# Side-chain changes in a minibinder for the nucleoid-associated protein MED217_11849

A surface rich in methionine is an awkward one to complement, because its side chains are nonpolar but flexible and offer no fixed shape. The site considered here, on the nucleoid-associated protein MED217_11849 from *Leeuwenhoekiella*, combines such a surface with charged helical residues and a C-terminal loop. All structures and binding effects described here are computational predictions, with no measurement behind them.

Target sequence: MFGDMMGMMGKIKEAQQKAEDTKKRLESVYIDEKSSDGLIEVSVSVAGQVKKVDFKDELLEDKEQLEDYLILTLNKALSRAKATYDQELAAVAKEGMPDIPGLDMFK

Starting binder sequence: SQEERDRAFLRFYAELRQLVADARGDVEGLPPDVGAGDRARKVAIFRASTALLAMIDRSLPPVQRRLRRLRQ

Structure prediction before any mutation:
């Protein structure tokens, strides 16, 4: 009985560690986005850091166009990154949790 | 020995209480814009640790009584 409870606490701690490991791994996972015409491409990490912005010289001719392309493309990339981050962490939280008697009563 | 088991229980109980306290603080400290996945993770840890503490909480008084008798 006491050994079972020690095992349950161990599994809770392992789930915490697995989540932290996943968060660290996601810092090095990248999402690329391009405008539909290919004039701008960005890369962001799943953790939400902008890694690269690359655009063609045509955009240098029109400052407002460059600004609009950048905003649109970055926001799309960051939105996908956030969705991926949340999905990955939610999956990890479920996988390692022990079956604890009475847990339903605390929902 | 029984004393050794009782002292191991107290160490486990203290560690579990600390885990619950840390998990509660993690949930209460979440920023409003935290992602749903990270919120779900913190809540799951808190609920699981709290359930485990509730399960063993009834065993604490007899352990304390036995250890008090040994000190007299």
């Amino acid at each position: 009985m006491f050994g079972d409870m020690m095992g349950m606490m161990g599994k809770i701690k392992e789930a915490q560690q697995k989540a932290e490991d996943t968060k660290k791994r996601l810092e090095s996972v990248y999402i690329d986005e391009k405008s539909s015409d290919g004039l701008i491409e960005v890369s962001v990490s799943v953790a939400g850091q902008v890694k690269k912005v690359d655009f063609k010289d045509e955009l240098l001719e029109d400052k407002e166009q460059l600004e609009d392309y950048l905003i649109l493309t970055l926001n799309k990339a960051l939105s996908r990154a956030k969705a991926t981050y949340d999905q990955e962490l939610a999956a990890v939280a479920k996988e390692g949790m022990p079956d604890i008697p009475g847990l339903d009563m605390f929902k | 020995s029984q004393e050794e088991r009782d002292r191991a229980f107290l160490r486990f109980y203290a560690e579990l209480r600390q885990l619950v306290a840390d998990a509660r603080g993690d949930v209460e400290g979440l920023p409003p814009d935290v992602g749903a996945g990270d919120r779900a993770r913190k809540v799951a840890i808190f609920r699981a640790s709290t359930a485990l503490l509730a399960m063993i909480d009834r065993s604490l008084p007899p352990v304390q009584r036995r250890l008090r008798r040994l000190r007299q």

The 72-residue binder meets the target with two helices. Helix 1 lies against the target's N-terminal residues F2, M5, M6 and M9, while helix 2 shares that patch and extends to target L89, A93 and the loop around F106. Each mutant is built on the current lead, initially the starting design, and compared with it.

## L52D

With L52D, in helix 2, predicted affinity is much lower. The original leucine rests against target M5, M8 and M9, whereas the mutant cannot be placed reliably on the target. Burying a carboxylate among methionines probably costs it its water without offering a polar partner. Leucine stays.

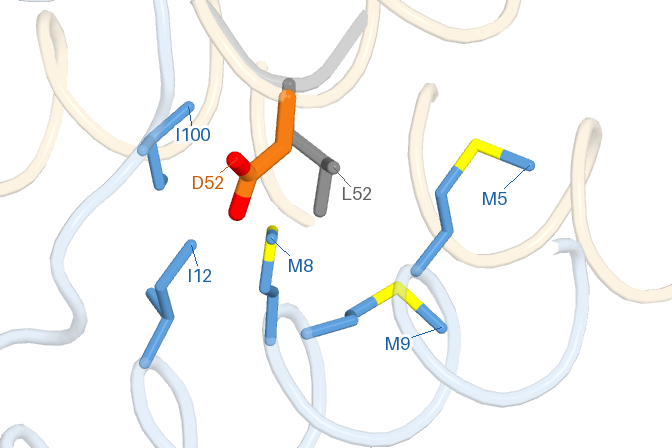
L52D is overlaid on the earlier design's pose, with the old side chain in gray, the new one in orange, and target M5, M8, M9, I12 and I100 in blue. Only one of the repeated predictions is pictured each time, with dashes for its possible hydrogen bonds; only those that persist from model to model count as bonds in the text.

## A44S

A44S leaves computed binding essentially unchanged and is not kept. This helix 2 alanine only grazes target M97, and serine likewise just brushes target A93 and M97. So peripheral a hydroxyl seems to gain or lose little.

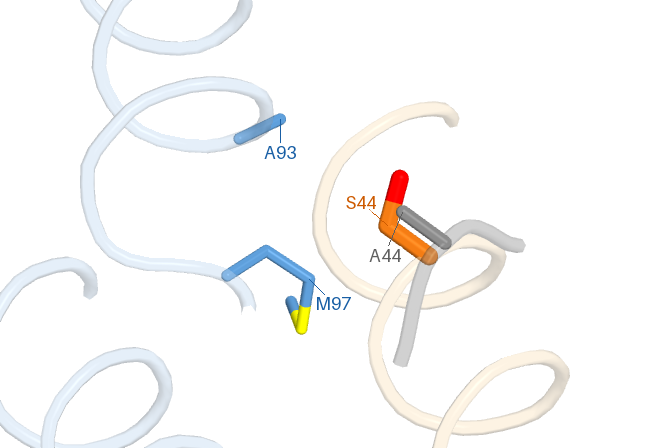
A44S is shown beside target A93 and M97.

## M55T

The calculation is indifferent to M55T, so methionine remains. From helix 2 it reaches target M5, M8 and P101. The shorter threonine keeps only M5, while binder L52 picks up target I100, which may offset the loss.

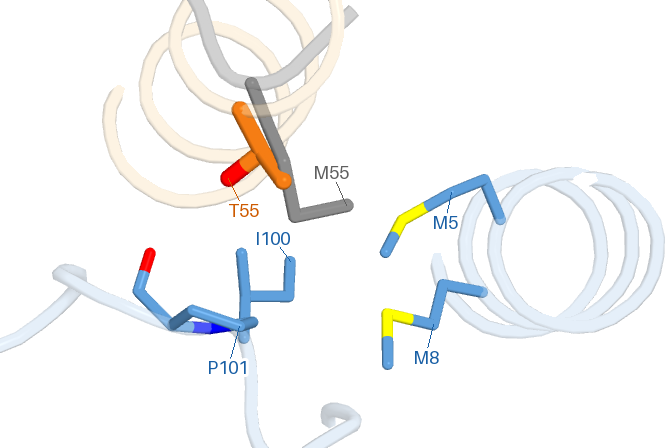
M55T is shown with target M5, M8, I100 and P101.

## V20A

V20A is favored by the calculation, and this mutant becomes the current lead. Neither valine nor alanine at this helix 1 position has a lasting contact with the target. Binder L52 gains target I100, but it also did so in M55T without net benefit, so the contacts do not explain the improvement.

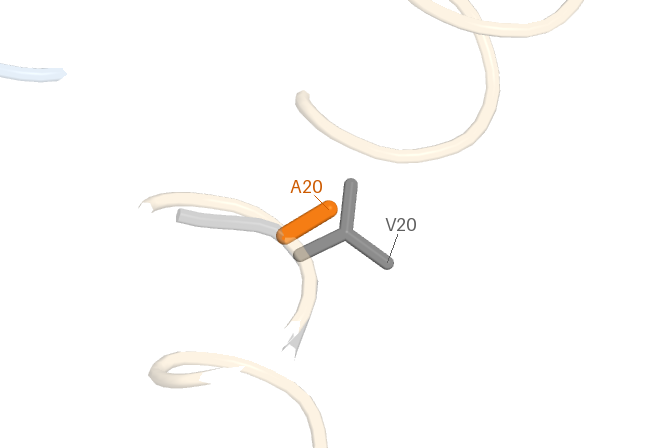
V20A is shown with no target residue near enough to draw.

## L52M

Computed binding goes down with L52M, and the change is dropped. Methionine meets the same target residues as leucine, namely M5, M8, M9 and I100, but binder M55 loses target M8. Nonpolar character alone appears insufficient here, and the longer, more flexible chain may disturb its neighbor.

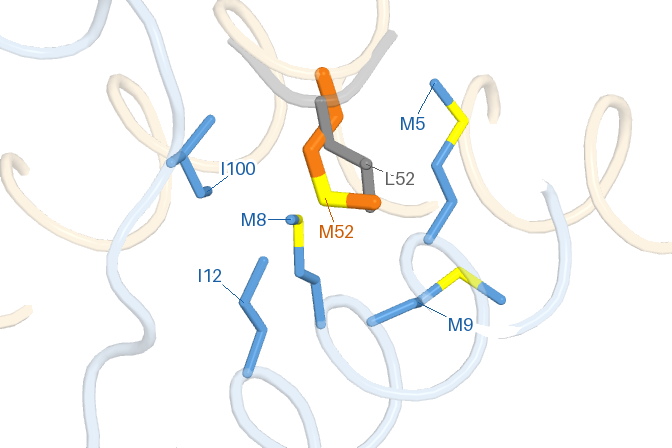
L52M is shown among target M5, M8, M9, I12 and I100.

## A48V

A48V, in the middle of helix 2, is disfavored by the calculation. Alanine sits against target I12 and M97, and valine adds target P98, I100 and L103. Around it, however, binder I45 trades target I12 for M97, binder A51 loses target L103, and binder M55 loses target M8. The branched side chain may wedge the surfaces apart, and alanine is retained.

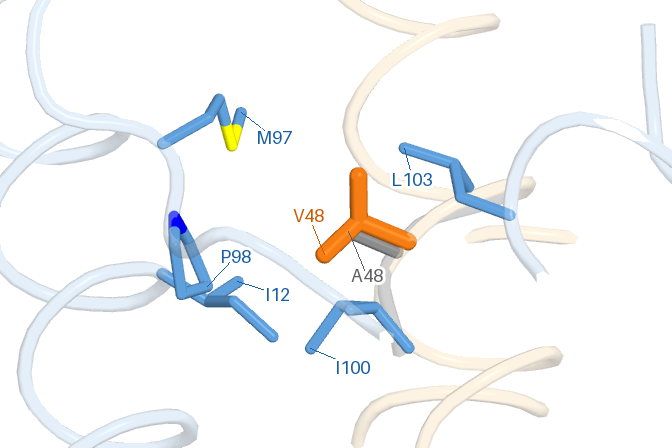
A48V is shown with target I12, M97, P98, I100 and L103.

## L52V

Predicted affinity is far lower for L52V, so leucine again stays. Where leucine engages target M5, M8, M9 and I100, valine yields no dependable model of the complex. It is shorter, branches next to the backbone and suits a helix less well, so it plausibly fails to fill the space among the methionines.

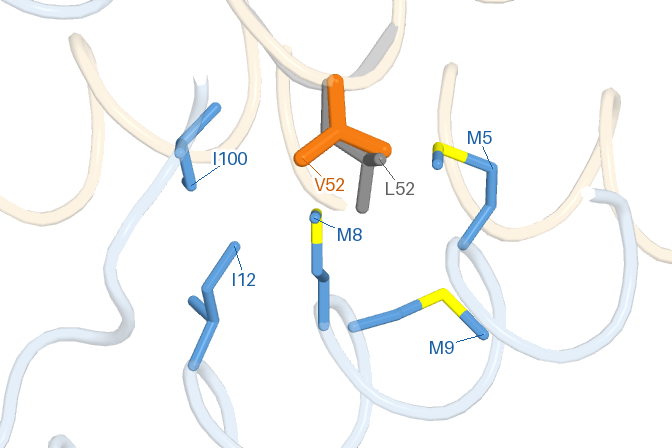
L52V is shown among target M5, M8, M9, I12 and I100.

## L19T

L19T lowers predicted affinity and is set aside. Leucine, in helix 1, lies against target M9 and I12. Threonine keeps M9 and forms a hydrogen bond to target K13, but gives up I12, and binder L52 loses target I100. A hydrogen bond in competition with water probably does not repay the lost packing.

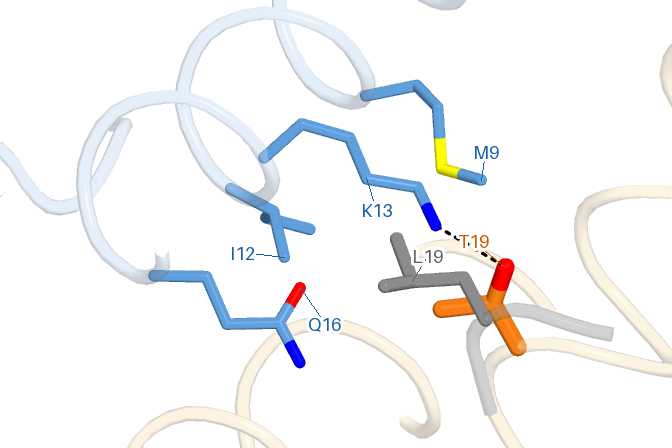
L19T is shown facing target M9, I12, K13 and Q16.

## R47K

Computed binding holds steady with R47K, and the current lead stands. The helix 2 arginine hydrogen-bonds to the backbone of target L103 and F106 and leans on target F106 and K107. Lysine preserves only the bond and packing to F106, a residue that binder T50 no longer contacts. The lost interactions appear dispensable.

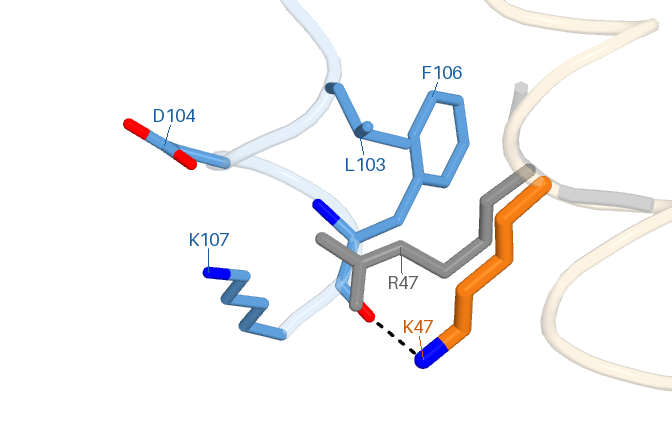
R47K is shown with target L103, D104, F106 and K107.

## G37H

G37H is strongly disfavored by the calculation. Glycine, early in helix 2, lightly contacts target D86, L89 and A90, and with histidine no reliable bound arrangement emerges. The helices probably approach too closely here to admit a ring. Glycine is kept.

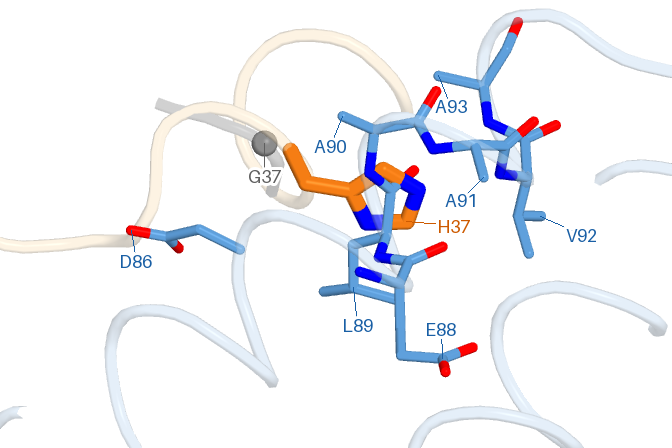
G37H is overlaid on the earlier design's pose, near target D86, L89, A90 and A93.

## I56A

With I56A, computed binding goes up, and the change joins V20A in the current lead. Isoleucine, in helix 2, packs against target M5, which alanine scarcely reaches, and binder L52 loses target I100. These losses do not account for the gain, although alanine's greater preference for helices could contribute.

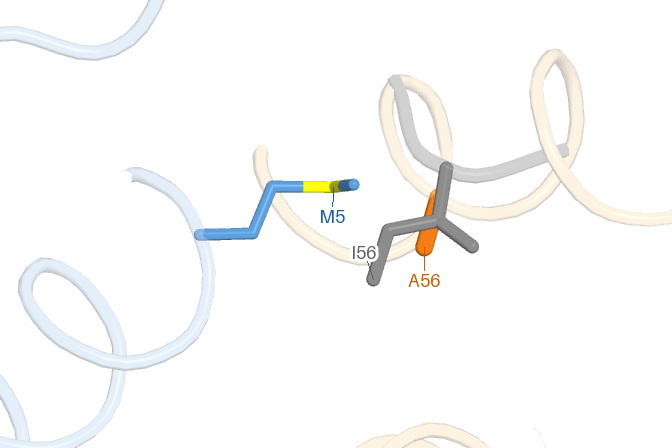
I56A is shown beside target M5.

## A44M

A44M makes no clear difference to predicted affinity and is not carried forward. Alanine's glancing contacts with target A93 and M97 give way to fuller packing against target M97 and L103, while binder A51 loses target I100. Together with A44S, this suggests a tolerant position.

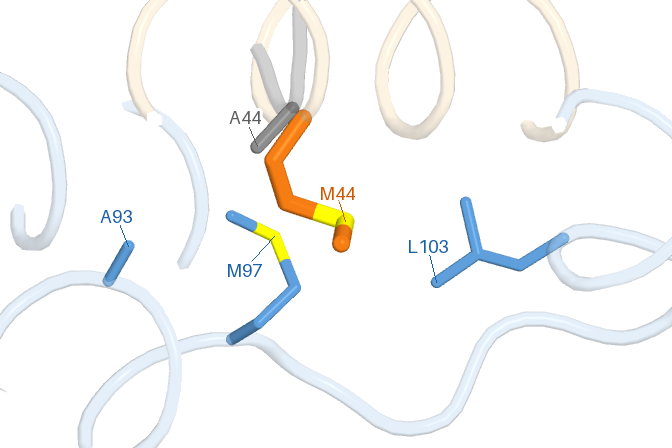
A44M is shown with target A93, M97 and L103.

## A40M

The calculation neither favors nor disfavors A40M, so this helix 2 alanine stays. It only skims target A93, whereas methionine settles against target A90. Binder R47 loses its packing with target F106, and binder A48 with target M97, so the effects may cancel.

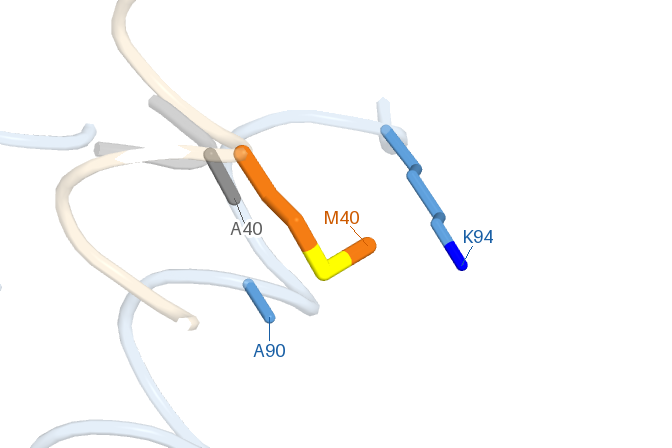
A40M is shown near target A90 and K94.

## L19F

Predicted affinity is higher with L19F, which enters the current lead. Leucine at this stage contacts only target M9, but phenylalanine spans target M9, I12, K13 and Q16. Elsewhere, binder D38 gains a hydrogen bond to target Y85, and binder R41 loses target A93. The ring probably covers more nonpolar surface, including the methylene groups of lysine and glutamine, a reading that also fits the loss with the smaller threonine.

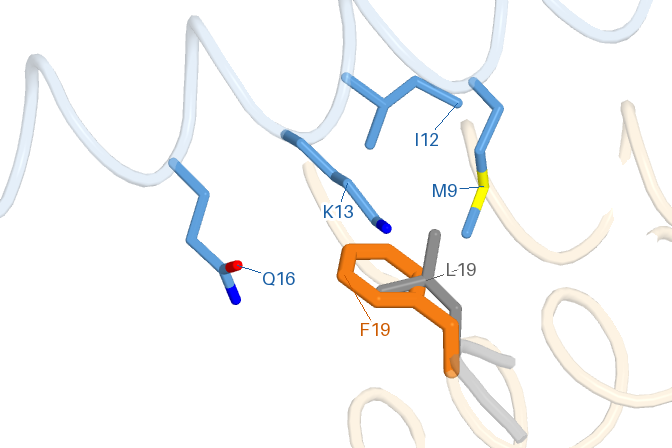
L19F is shown facing target M9, I12, K13 and Q16.

## I45T

For I45T, predicted affinity is about the same, and isoleucine is retained. It packs from helix 2 against target I12 and Q16, while threonine makes only faint contact with these and target M97. This packing seems to contribute little, perhaps because binder F19 now also covers target I12 and Q16.

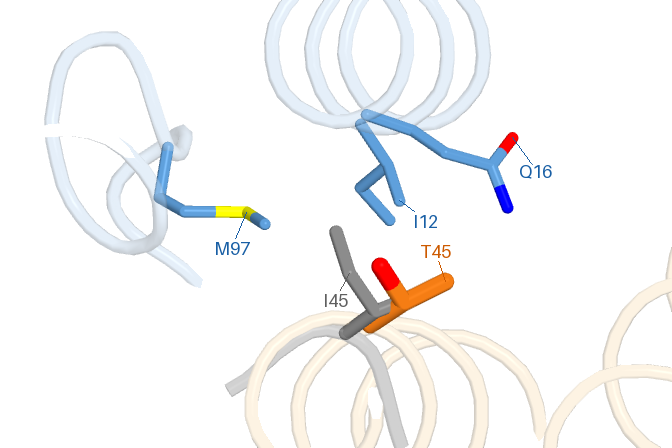
I45T is shown with target I12, Q16 and M97.

## R47F

R47F leaves computed binding roughly level and is not adopted. Arginine here packs against target F106 and K107 and hydrogen-bonds to their backbone, whereas phenylalanine simply rests on F106. Binder A40 and A44 also lose target A90 and A93, respectively. Since arginine, lysine and phenylalanine fare alike, positive charge appears unnecessary.

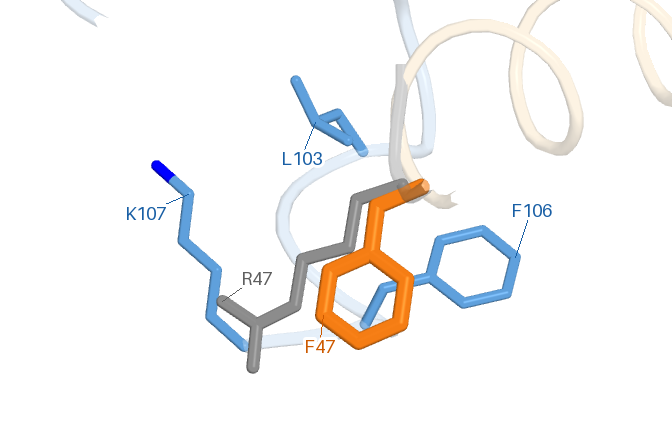
R47F is shown with target L103, F106 and K107.

## R41V

Computed binding goes up sharply with R41V, and the change is kept. Arginine, in helix 2, touches target A19 and forms a salt bridge with target E20, but also lies near the like charge of target K23. Valine gives up the salt bridge and fits against target A19 and L89. Binder A44 gains target M97, while binder A40 loses target A90 and binder L52 loses target I12. Relief of repulsion and a compact nonpolar fit probably outweigh the lost ion pair.

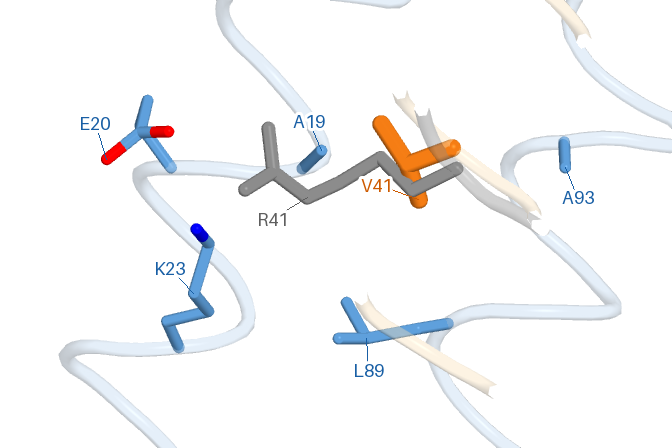
R41V is shown with target A19, E20, K23, L89 and A93.

## L19F+V20A+R41V+I56A

The best design of the series carries L19F+V20A+R41V+I56A. Its predicted affinity is much higher than that of the starting design, and its interface is modelled with confidence.

Final binder sequence: SQEERDRAFLRFYAELRQFAADARGDVEGLPPDVGAGDRAVKVAIFRASTALLAMADRSLPPVQRRLRRLRQ

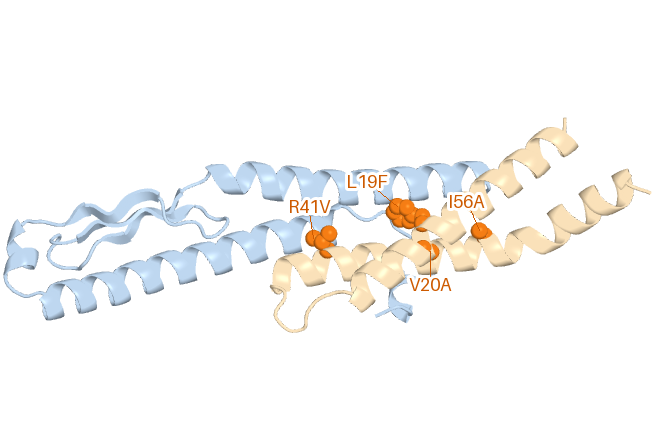
The final complex is shown with the target in pale blue, the binder in pale orange, and the side chains changed by L19F+V20A+R41V+I56A as orange spheres.

## What the predictions favor

The predictions favor a closely fitted nonpolar face against the target's N-terminal helix, supplied by binder F9, F12, L16, F19, L52 and M55. Binder position 52 prefers leucine to aspartate, valine and even methionine, and position 19 does best with an aromatic ring. At binder position 41, a compact hydrophobic side chain against target A19 and L89 is much preferred to arginine beside target K23. In the final model, binder E15 pairs with target K13, and binder D38 with target K23 and Y85, although no mutant tests these polar residues.

Small side chains are favored elsewhere on the binder: glycine at 37 and alanine at 48, where space appears tight, and alanine at 20 and 56, for less clear reasons. Positions 40, 44, 45, 47 and 55 tolerate the changes tried. The calculations argue against charge or a shortened side chain among the target's methionines, a small polar residue at binder position 19, and added bulk at 37 or 48, even when that bulk makes new contacts.